# Mutating a minibinder against a zinc ribbon domain-containing protein

The target was a zinc ribbon domain-containing protein from Actinomycetes.

Target sequence: MAERGRSYRYVGPIELKAAVRPGDGGRRIGSAADFDGWITEQSAAELAEPFTFVVGMGGVLRLAPRRSEHVACAGGDMVRSAGEISFMREADRWTVSEVSNQSTGYCPDVTSRAEVARALDAAELQRPSGFTHEVVFRRCPDCQERNIVREDDFVCVFCGSDLPAAWNVDPTT

Starting binder sequence: PSPAQREKNERIMGRIREAIADQEAYIARYIRGAGSDDPADPKLIPFRYYLMRYVRRLRELQQ

Backbone model:
């Protein structure tokens, strides 16, 4: 049984969410055919760099150009995960070469890797077993600043207070 | 500041400098790749927001 994923609301700069327009969302990739259609539209330059991704509330991968911020890729909605993803052509197929939860706008927990894995499997993409680069997000309960935890040092970089062992960035979720 | 407070501040400042370096490394890689150094680039705005907070806190602790 796959662990049920937490949903993540946008906690980044509010003006970026406010600027999202109808139709801004990333391309929905729910199948191998969806991916095959999307990948043929990408230039060699775009494929050489990471893409912005989210996993929407329906569990479907959405892909956008690297320059798209995650809230635009999500169409302003909540997500199951968010980060950056790269693809590599191996022989006659595309595989995921790198995938991270690097999104300071949504701050998804490392446990969201399960939602990413499910979304990539639905697209029939070969993938790493989890994130190739993990980002650990926490909110300091004392000063309320969002932190990126480095090397298991669970101490707030702003005030020196302890950071919780469990994800707590958004107190309403 | 007391000696104990100075020692605590030095530990906090060390962490902030590491956080700054991480964010700057990401930004530099993004700019070098397919990105841009446009201040209005929506991909970089959240990263620069964190940097502003880190730099501000670092300055407060140095005073």
């Amino acid at each position: 049984m796959a662990e049920r994923g937490r949903s993540y609301r946008y906690v980044g700069p509010i003006e970026l969410k406010a600027a999202v327009r109808p139709g801004d969302g990333g391309r929905r990739i729910g199948s191998a055919a969806d991916f095959d259609g999307w990948i043929t539209e990408q230039s060699a330059a775009e494929l050489a760099e990471p893409f912005t991704f989210v996993v929407g509330m329906g569990g479907v991968l959405r892909l956008a150009p690297r320059r798209s911020e995650h809230v635009a890729c999500a169409g302003g909605d909540m997500v199951r995960s968010a980060g950056e993803i790269s693809f590599m052509r191996e022989a006659d197929r595309w595989t995921v070469s790198e995938v991270s939860n690097q999104s300071t706008g949504y701050c998804p927990d490392v446990t969201s890797r399960a939602e990413v894995a499910r979304a990539l499997d639905a697209a029939e993409l070969q993938r790493p077993s989890g994130f190739t680069h993990e980002v650990v997000f926490r909110r300091c309960p004392d000063c309320q600043e969002r932190n990126i935890v480095r090397e298991d040092d669970f101490v707030c970089v702003f005030c020196g207070s302890d950071l919780p062992a469990a994800w707590n960035v958004d107190p309403t979720t | 500041p007391s000696p104990a407070q100075r020692e605590k501040n030095e530990r906090i400042m060390g962490r902030i400098r590491e956080a700054i370096a991480d964010q700057e490394a990401y930004i530099a890689r993004y700019i070098r790749g397919a990105g841009s150094d446009d201040p209005a680039d929506p991909k970089l705005i959240p990263f620069r927001y964190y940097l502003m907070r880190y730099v501000r806190r670092l300055r407060e602790l140095q005073q």

All structures and effects on binding were computed rather than measured.

Candidate 1. After mutation of K to Y at position 43, predicted binding was on par with that of the starting design, which remained the reference. In the binder's second helix, K43 had formed a salt bridge with target E84 and hydrogen bonds to target T52 and the R66 backbone. Tyrosine still lay against target R67 and made hydrogen bonds with E84 and E69, apparently an even exchange.

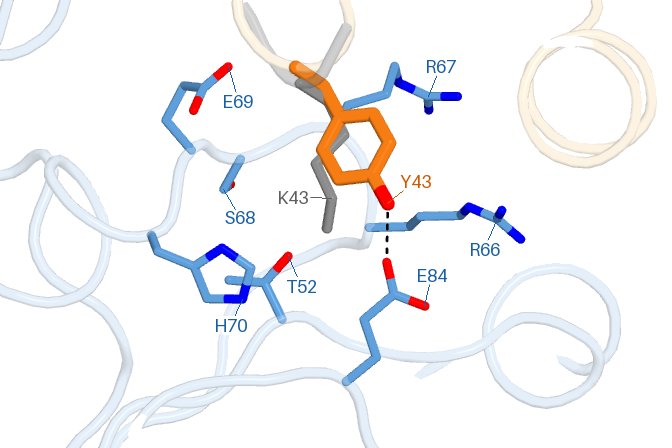
K to Y at position 43 near target T52, R67, E69 and E84, with the old side chain gray, the new one orange and target residues blue. Dashes in these pictures mark polar contacts in a single prediction; the description keeps to bonds found in a majority of the models.

Candidate 2. The variant with E to Y at position 18 and R to F at position 57 was predicted to bind far less tightly than the reference. Binder E18 had paired with target R150, and binder R57 had hydrogen-bonded to the backbone of target F158. Neither replacement offered the same chemistry, but the variant could not be placed reliably, leaving the cause unresolved.

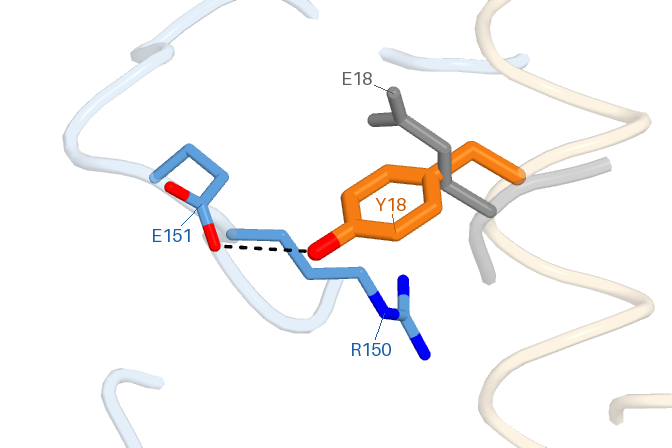
E to Y at position 18, with target R150 and E151.

Candidate 3. With G to K at position 33 and R to W at position 57, the binder was expected to bind far less avidly. Its G33 had only grazed target E49 and R66, whereas its R57 had rested on target F158. No dependable complex emerged. Losing R57 was a suspect shared with the previous candidate, although neither isolated it.

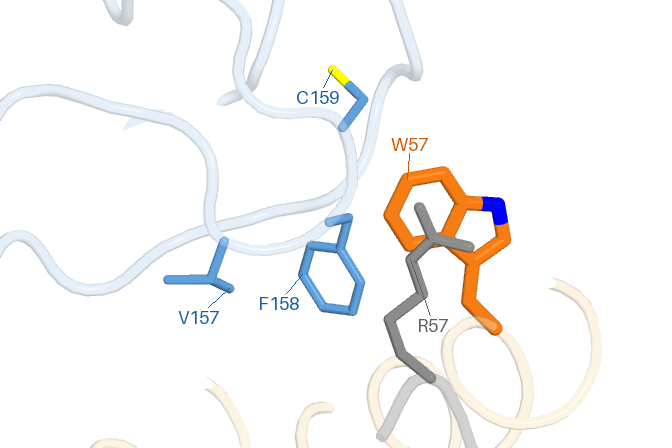
R to W at position 57, with target V157, F158 and C159.

Candidate 4. Carrying D to G at position 41, the design was predicted to be a much weaker binder than the reference. This loop aspartate had only brushed target R67, and glycine made no lasting contact, so the contacts did not explain so large a drop. Glycine may have loosened the loop, or a negative charge near R67 may have mattered.

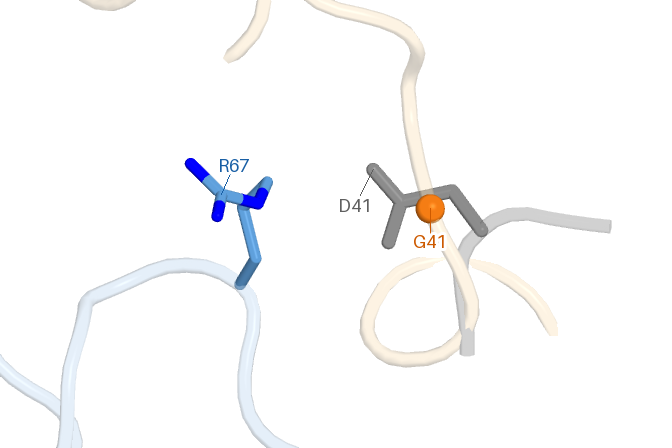
D to G at position 41, beside target R67.

Candidate 5. With R to K at position 15, S to Y at position 36 and D to G at position 41, computed affinity fell sharply. Binder R15 had formed a salt bridge with target D153, while binder S36 had no stable partner. The new contacts were uncertain, but the glycine, already damaging alone, could have accounted for the loss.

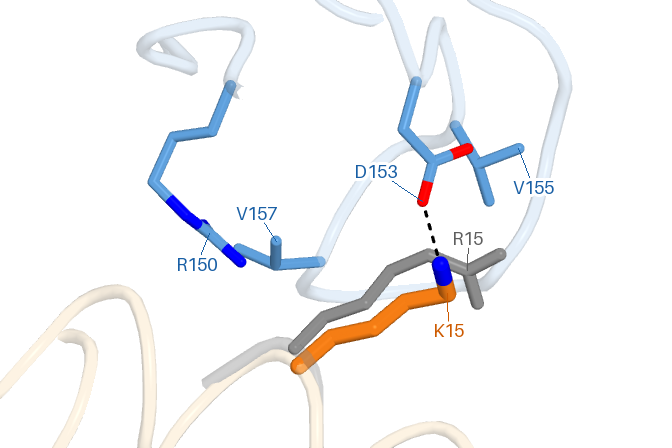
R to K at position 15, with target R150, D153, V155 and V157.

Candidate 6. When the binder underwent K to W at position 43, R to Y at position 53 and R to M at position 57, its complex was predicted to form far less readily. The mutations removed the charges that had paired with target E84 and E145, along with the hydrogen bond donor for the target's F158 backbone. No trustworthy arrangement was found, and the effects could not be separated.

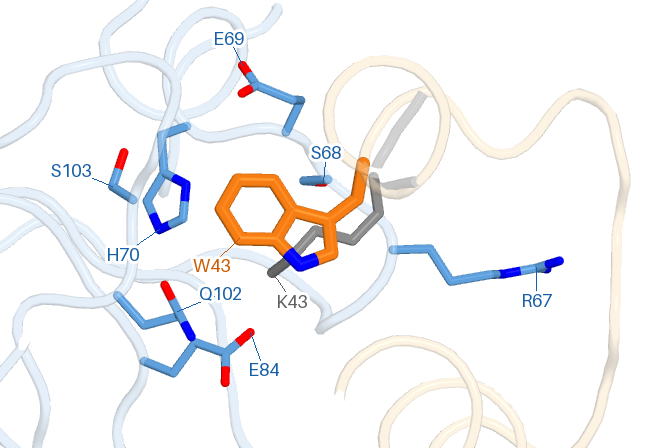
K to W at position 43, laid onto the reference's pose, near target R67, E69 and E84.

Candidate 7. After K to Q at position 8, modelled binding matched that of the reference, still the starting design. The lysine had made no persistent contact, and glutamine only skimmed target C159 and G160, suggesting a peripheral position.

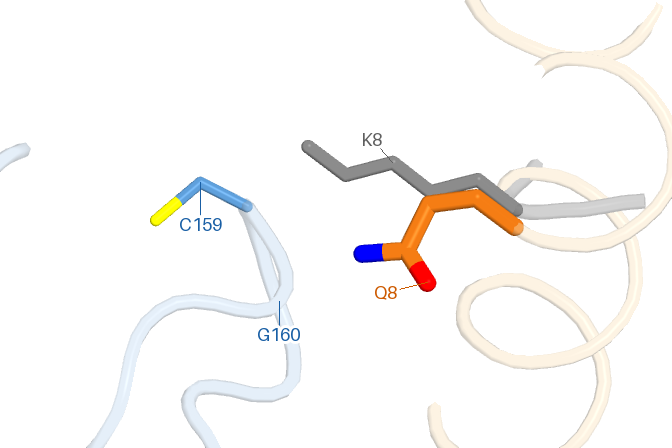
K to Q at position 8, with target C159 and G160.

Candidate 8. The variant with E to W at position 18 and R to Y at position 53 was predicted to bind less tightly than the reference. Tryptophan lay against target R150 and E151, and tyrosine against target F158, but the salt bridges to R150 and E145 disappeared. Aromatic packing seemingly did not make up for the lost charge pairing.

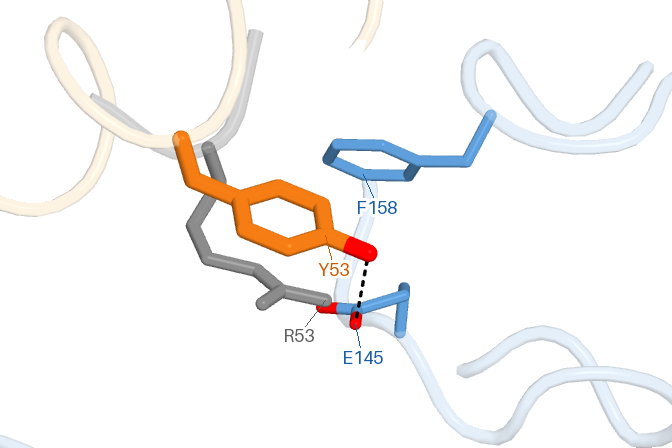
R to Y at position 53, with target E145 and F158.

Candidate 9. With I to W at position 16 and Y to L at position 54, the binder was expected to bind less avidly. Both positions still touched target V157, and position 54 also kept target F158. Elsewhere, a salt bridge to target R67 appeared, while packing against target E84, Q102 and T104 was reduced. The reshaped side chains may have disturbed the wider fit.

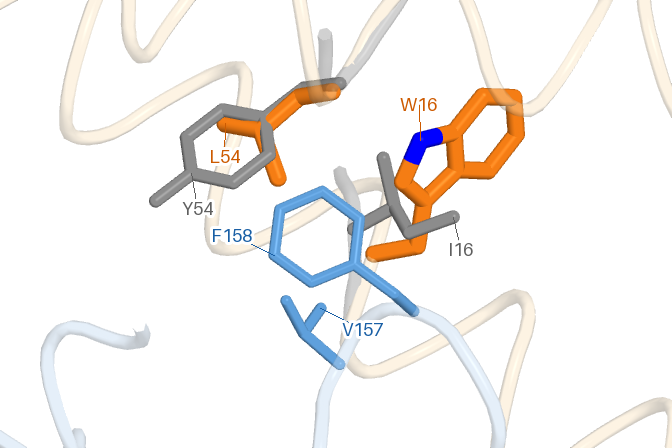
I to W at position 16 and Y to L at position 54, with target V157 and F158.

Candidate 10. Carrying Y to R at position 26 and A to V at position 34, the design was predicted to be a stronger binder and became the reference. In the first helix, arginine kept the tyrosine's contact with target Q102 but lost its hydrogen bond to E84. Valine packed against target R67, which alanine had scarcely reached. Binder Y30 and D41 also engaged R67, possibly outweighing contacts lost by binder K43, though neither mutation could be credited separately.

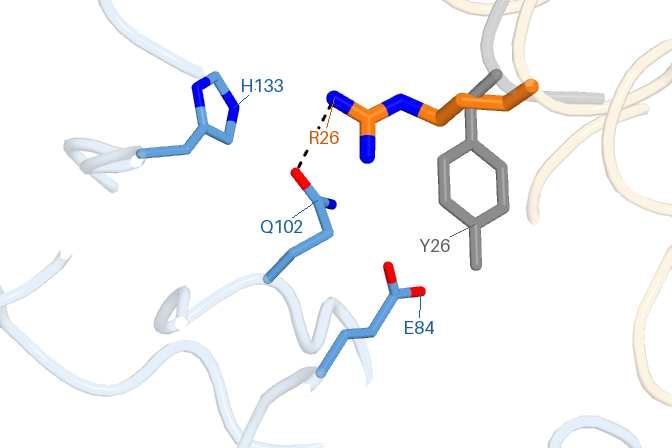
Y to R at position 26, with target E84, Q102 and H133.

Candidate 11. With I to R at position 16, predicted affinity fell far below that of the new reference. Isoleucine had packed against target V157. Arginine kept that contact and added hydrogen bonds to the target backbone at V157 and F158, but the binder shifted. A long, charged side chain probably suited this hydrophobic patch poorly.

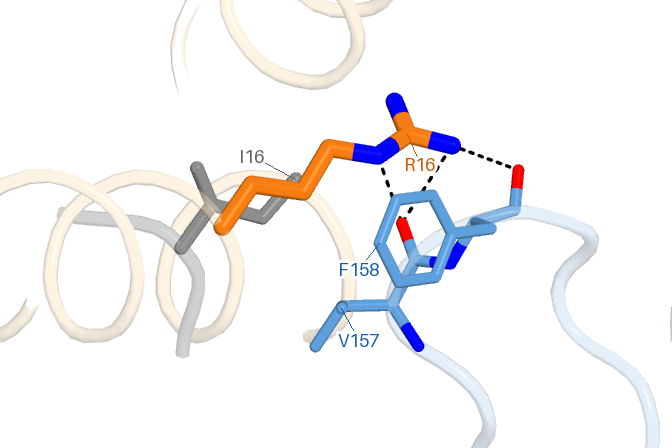
I to R at position 16, with target V157 and F158.

Candidate 12. When the binder underwent E to R at position 18, V to E at position 34 and R to L at position 53, its complex was expected to form much less readily. Binder R18 gained a salt bridge to target D153, and binder E34 paired with target R66 and R67. Leucine retained contact with target F158 but lost the bridge to E145. That loss may have mattered more than the new pairs.

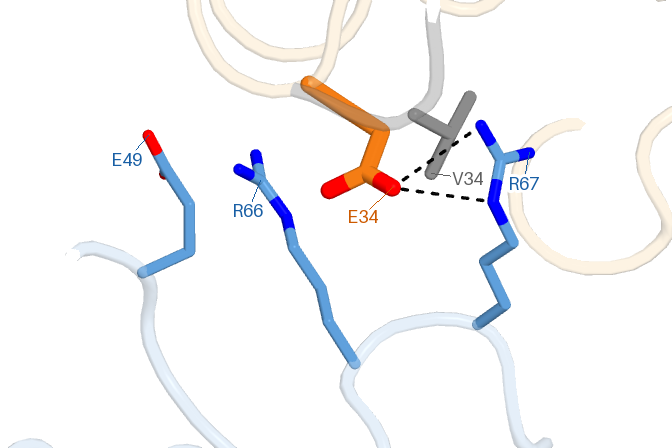
V to E at position 34, with target E49, R66 and R67.

Candidate 13. After R to F at position 11 and D to Y at position 41, computed binding was far worse than the reference's. Binder R11 had formed a salt bridge with target D153, and binder D41 with target R67. Neutral rings could sustain neither, a plausible explanation, although the variant's placement was too uncertain to confirm it.

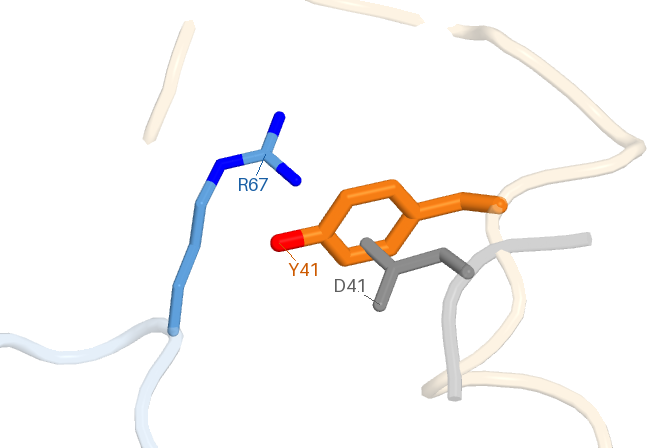
D to Y at position 41, laid onto the reference's pose, beside target R67.

Candidate 14. Taken alone, Y to E at position 50 was predicted to tighten binding, and this variant became the reference. Tyrosine had hardly touched target R146, whereas glutamate formed a salt bridge with it and packed against target T104. Matching the target's positive charge probably drove the gain, though contacts along the binder's first helix also rearranged.

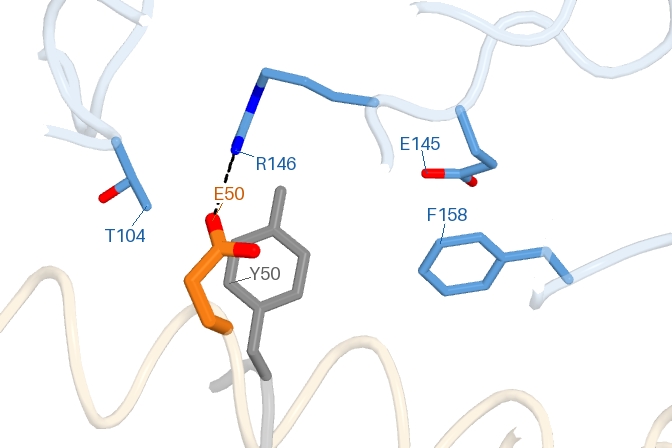
Y to E at position 50, with target T104, E145, R146 and F158.

Candidate 15. With E to K at position 18, the binder was expected to bind about as avidly as before, and the reference stood. The glutamate's salt bridge to target R150 vanished, and lysine found no regular partner. This particular bridge therefore seemed dispensable.

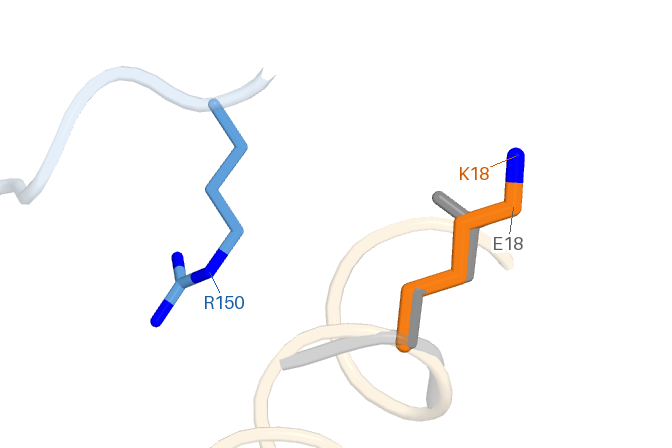
E to K at position 18, beside target R150.

Candidate 16. Carrying I to L at position 16, R to Y at position 26 and P to S at position 46, the design was predicted to be a stronger binder and replaced the reference. Leucine preserved the hydrophobic contact with target V157. The restored tyrosine hydrogen-bonded to target R66, whereas arginine had by then only grazed target Q102. Serine gave up proline's packing against target P13 and L16 but added a hydrogen bond to E69. Any of these changes could have contributed.

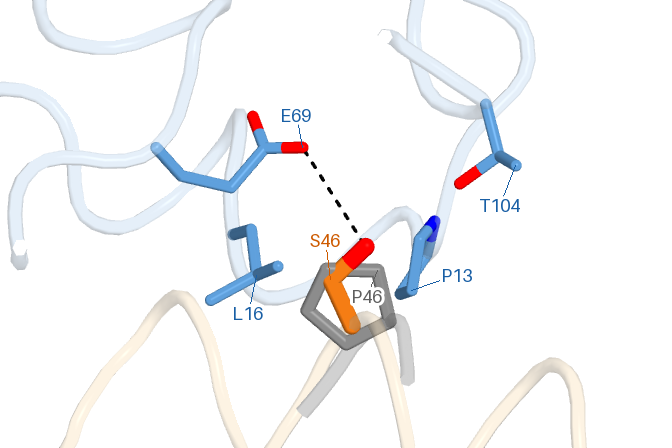
P to S at position 46, with target P13, L16, E69 and T104.

Candidate 17. With L to V at position 16, R to A at position 53 and R to N at position 57, modelled affinity fell. Valine still met target V157, and asparagine kept both the packing and the backbone hydrogen bond at target F158. Alanine also touched F158 but lost the arginine's interactions with target E145 and R146, making it the likeliest, though unproven, cause.

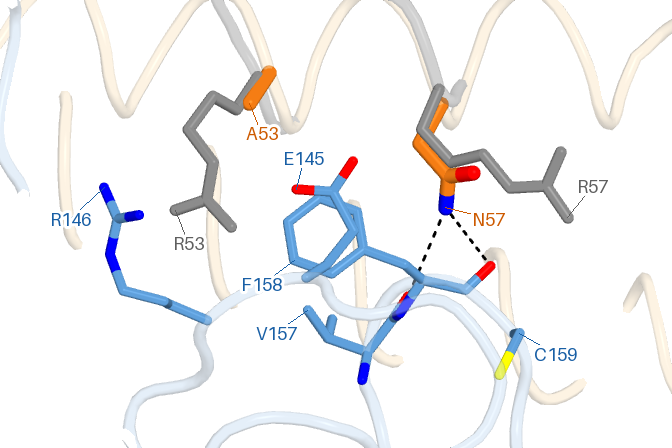
R to A at position 53 and R to N at position 57, with target E145, R146 and F158.

Candidate 16 was the best overall, with predicted binding far better than the start's. It carried I to L at position 16, A to V at position 34, P to S at position 46 and Y to E at position 50.

Final binder sequence: PSPAQREKNERIMGRLREAIADQEAYIARYIRGVGSDDPADPKLISFRYELMRYVRRLRELQQ

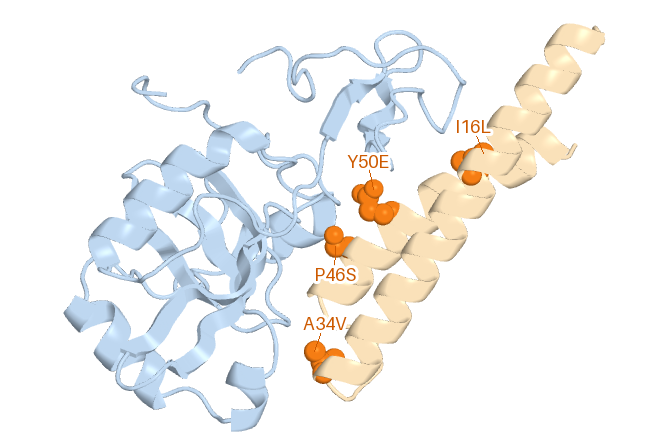
The final complex, with the target pale blue, the binder pale orange and side chains that differ from the start as orange spheres.

The predictions favored a binder that covered target V157 and F158, using an aliphatic side chain at position 16 together with Y54, R53 and R57. Around that patch they favored complementary charges: binder E50 against target R146, R53 against target E145, R15 against target D153 and D22 against target R150. Along the target loop from R66 to E69, the best design offered packing from Y30, hydrogen bonds from Y26, S36, K43 and S46, and an acidic D41.

The clearest changes to avoid were arginine at binder position 16 and glycine at 41. Every candidate replacing R53 or R57 also lost predicted affinity, though always alongside other mutations. Positions 8, 18 and 43 tolerated the single mutations tried, and added aromatic bulk or extra salt bridges did not guarantee better predicted binding.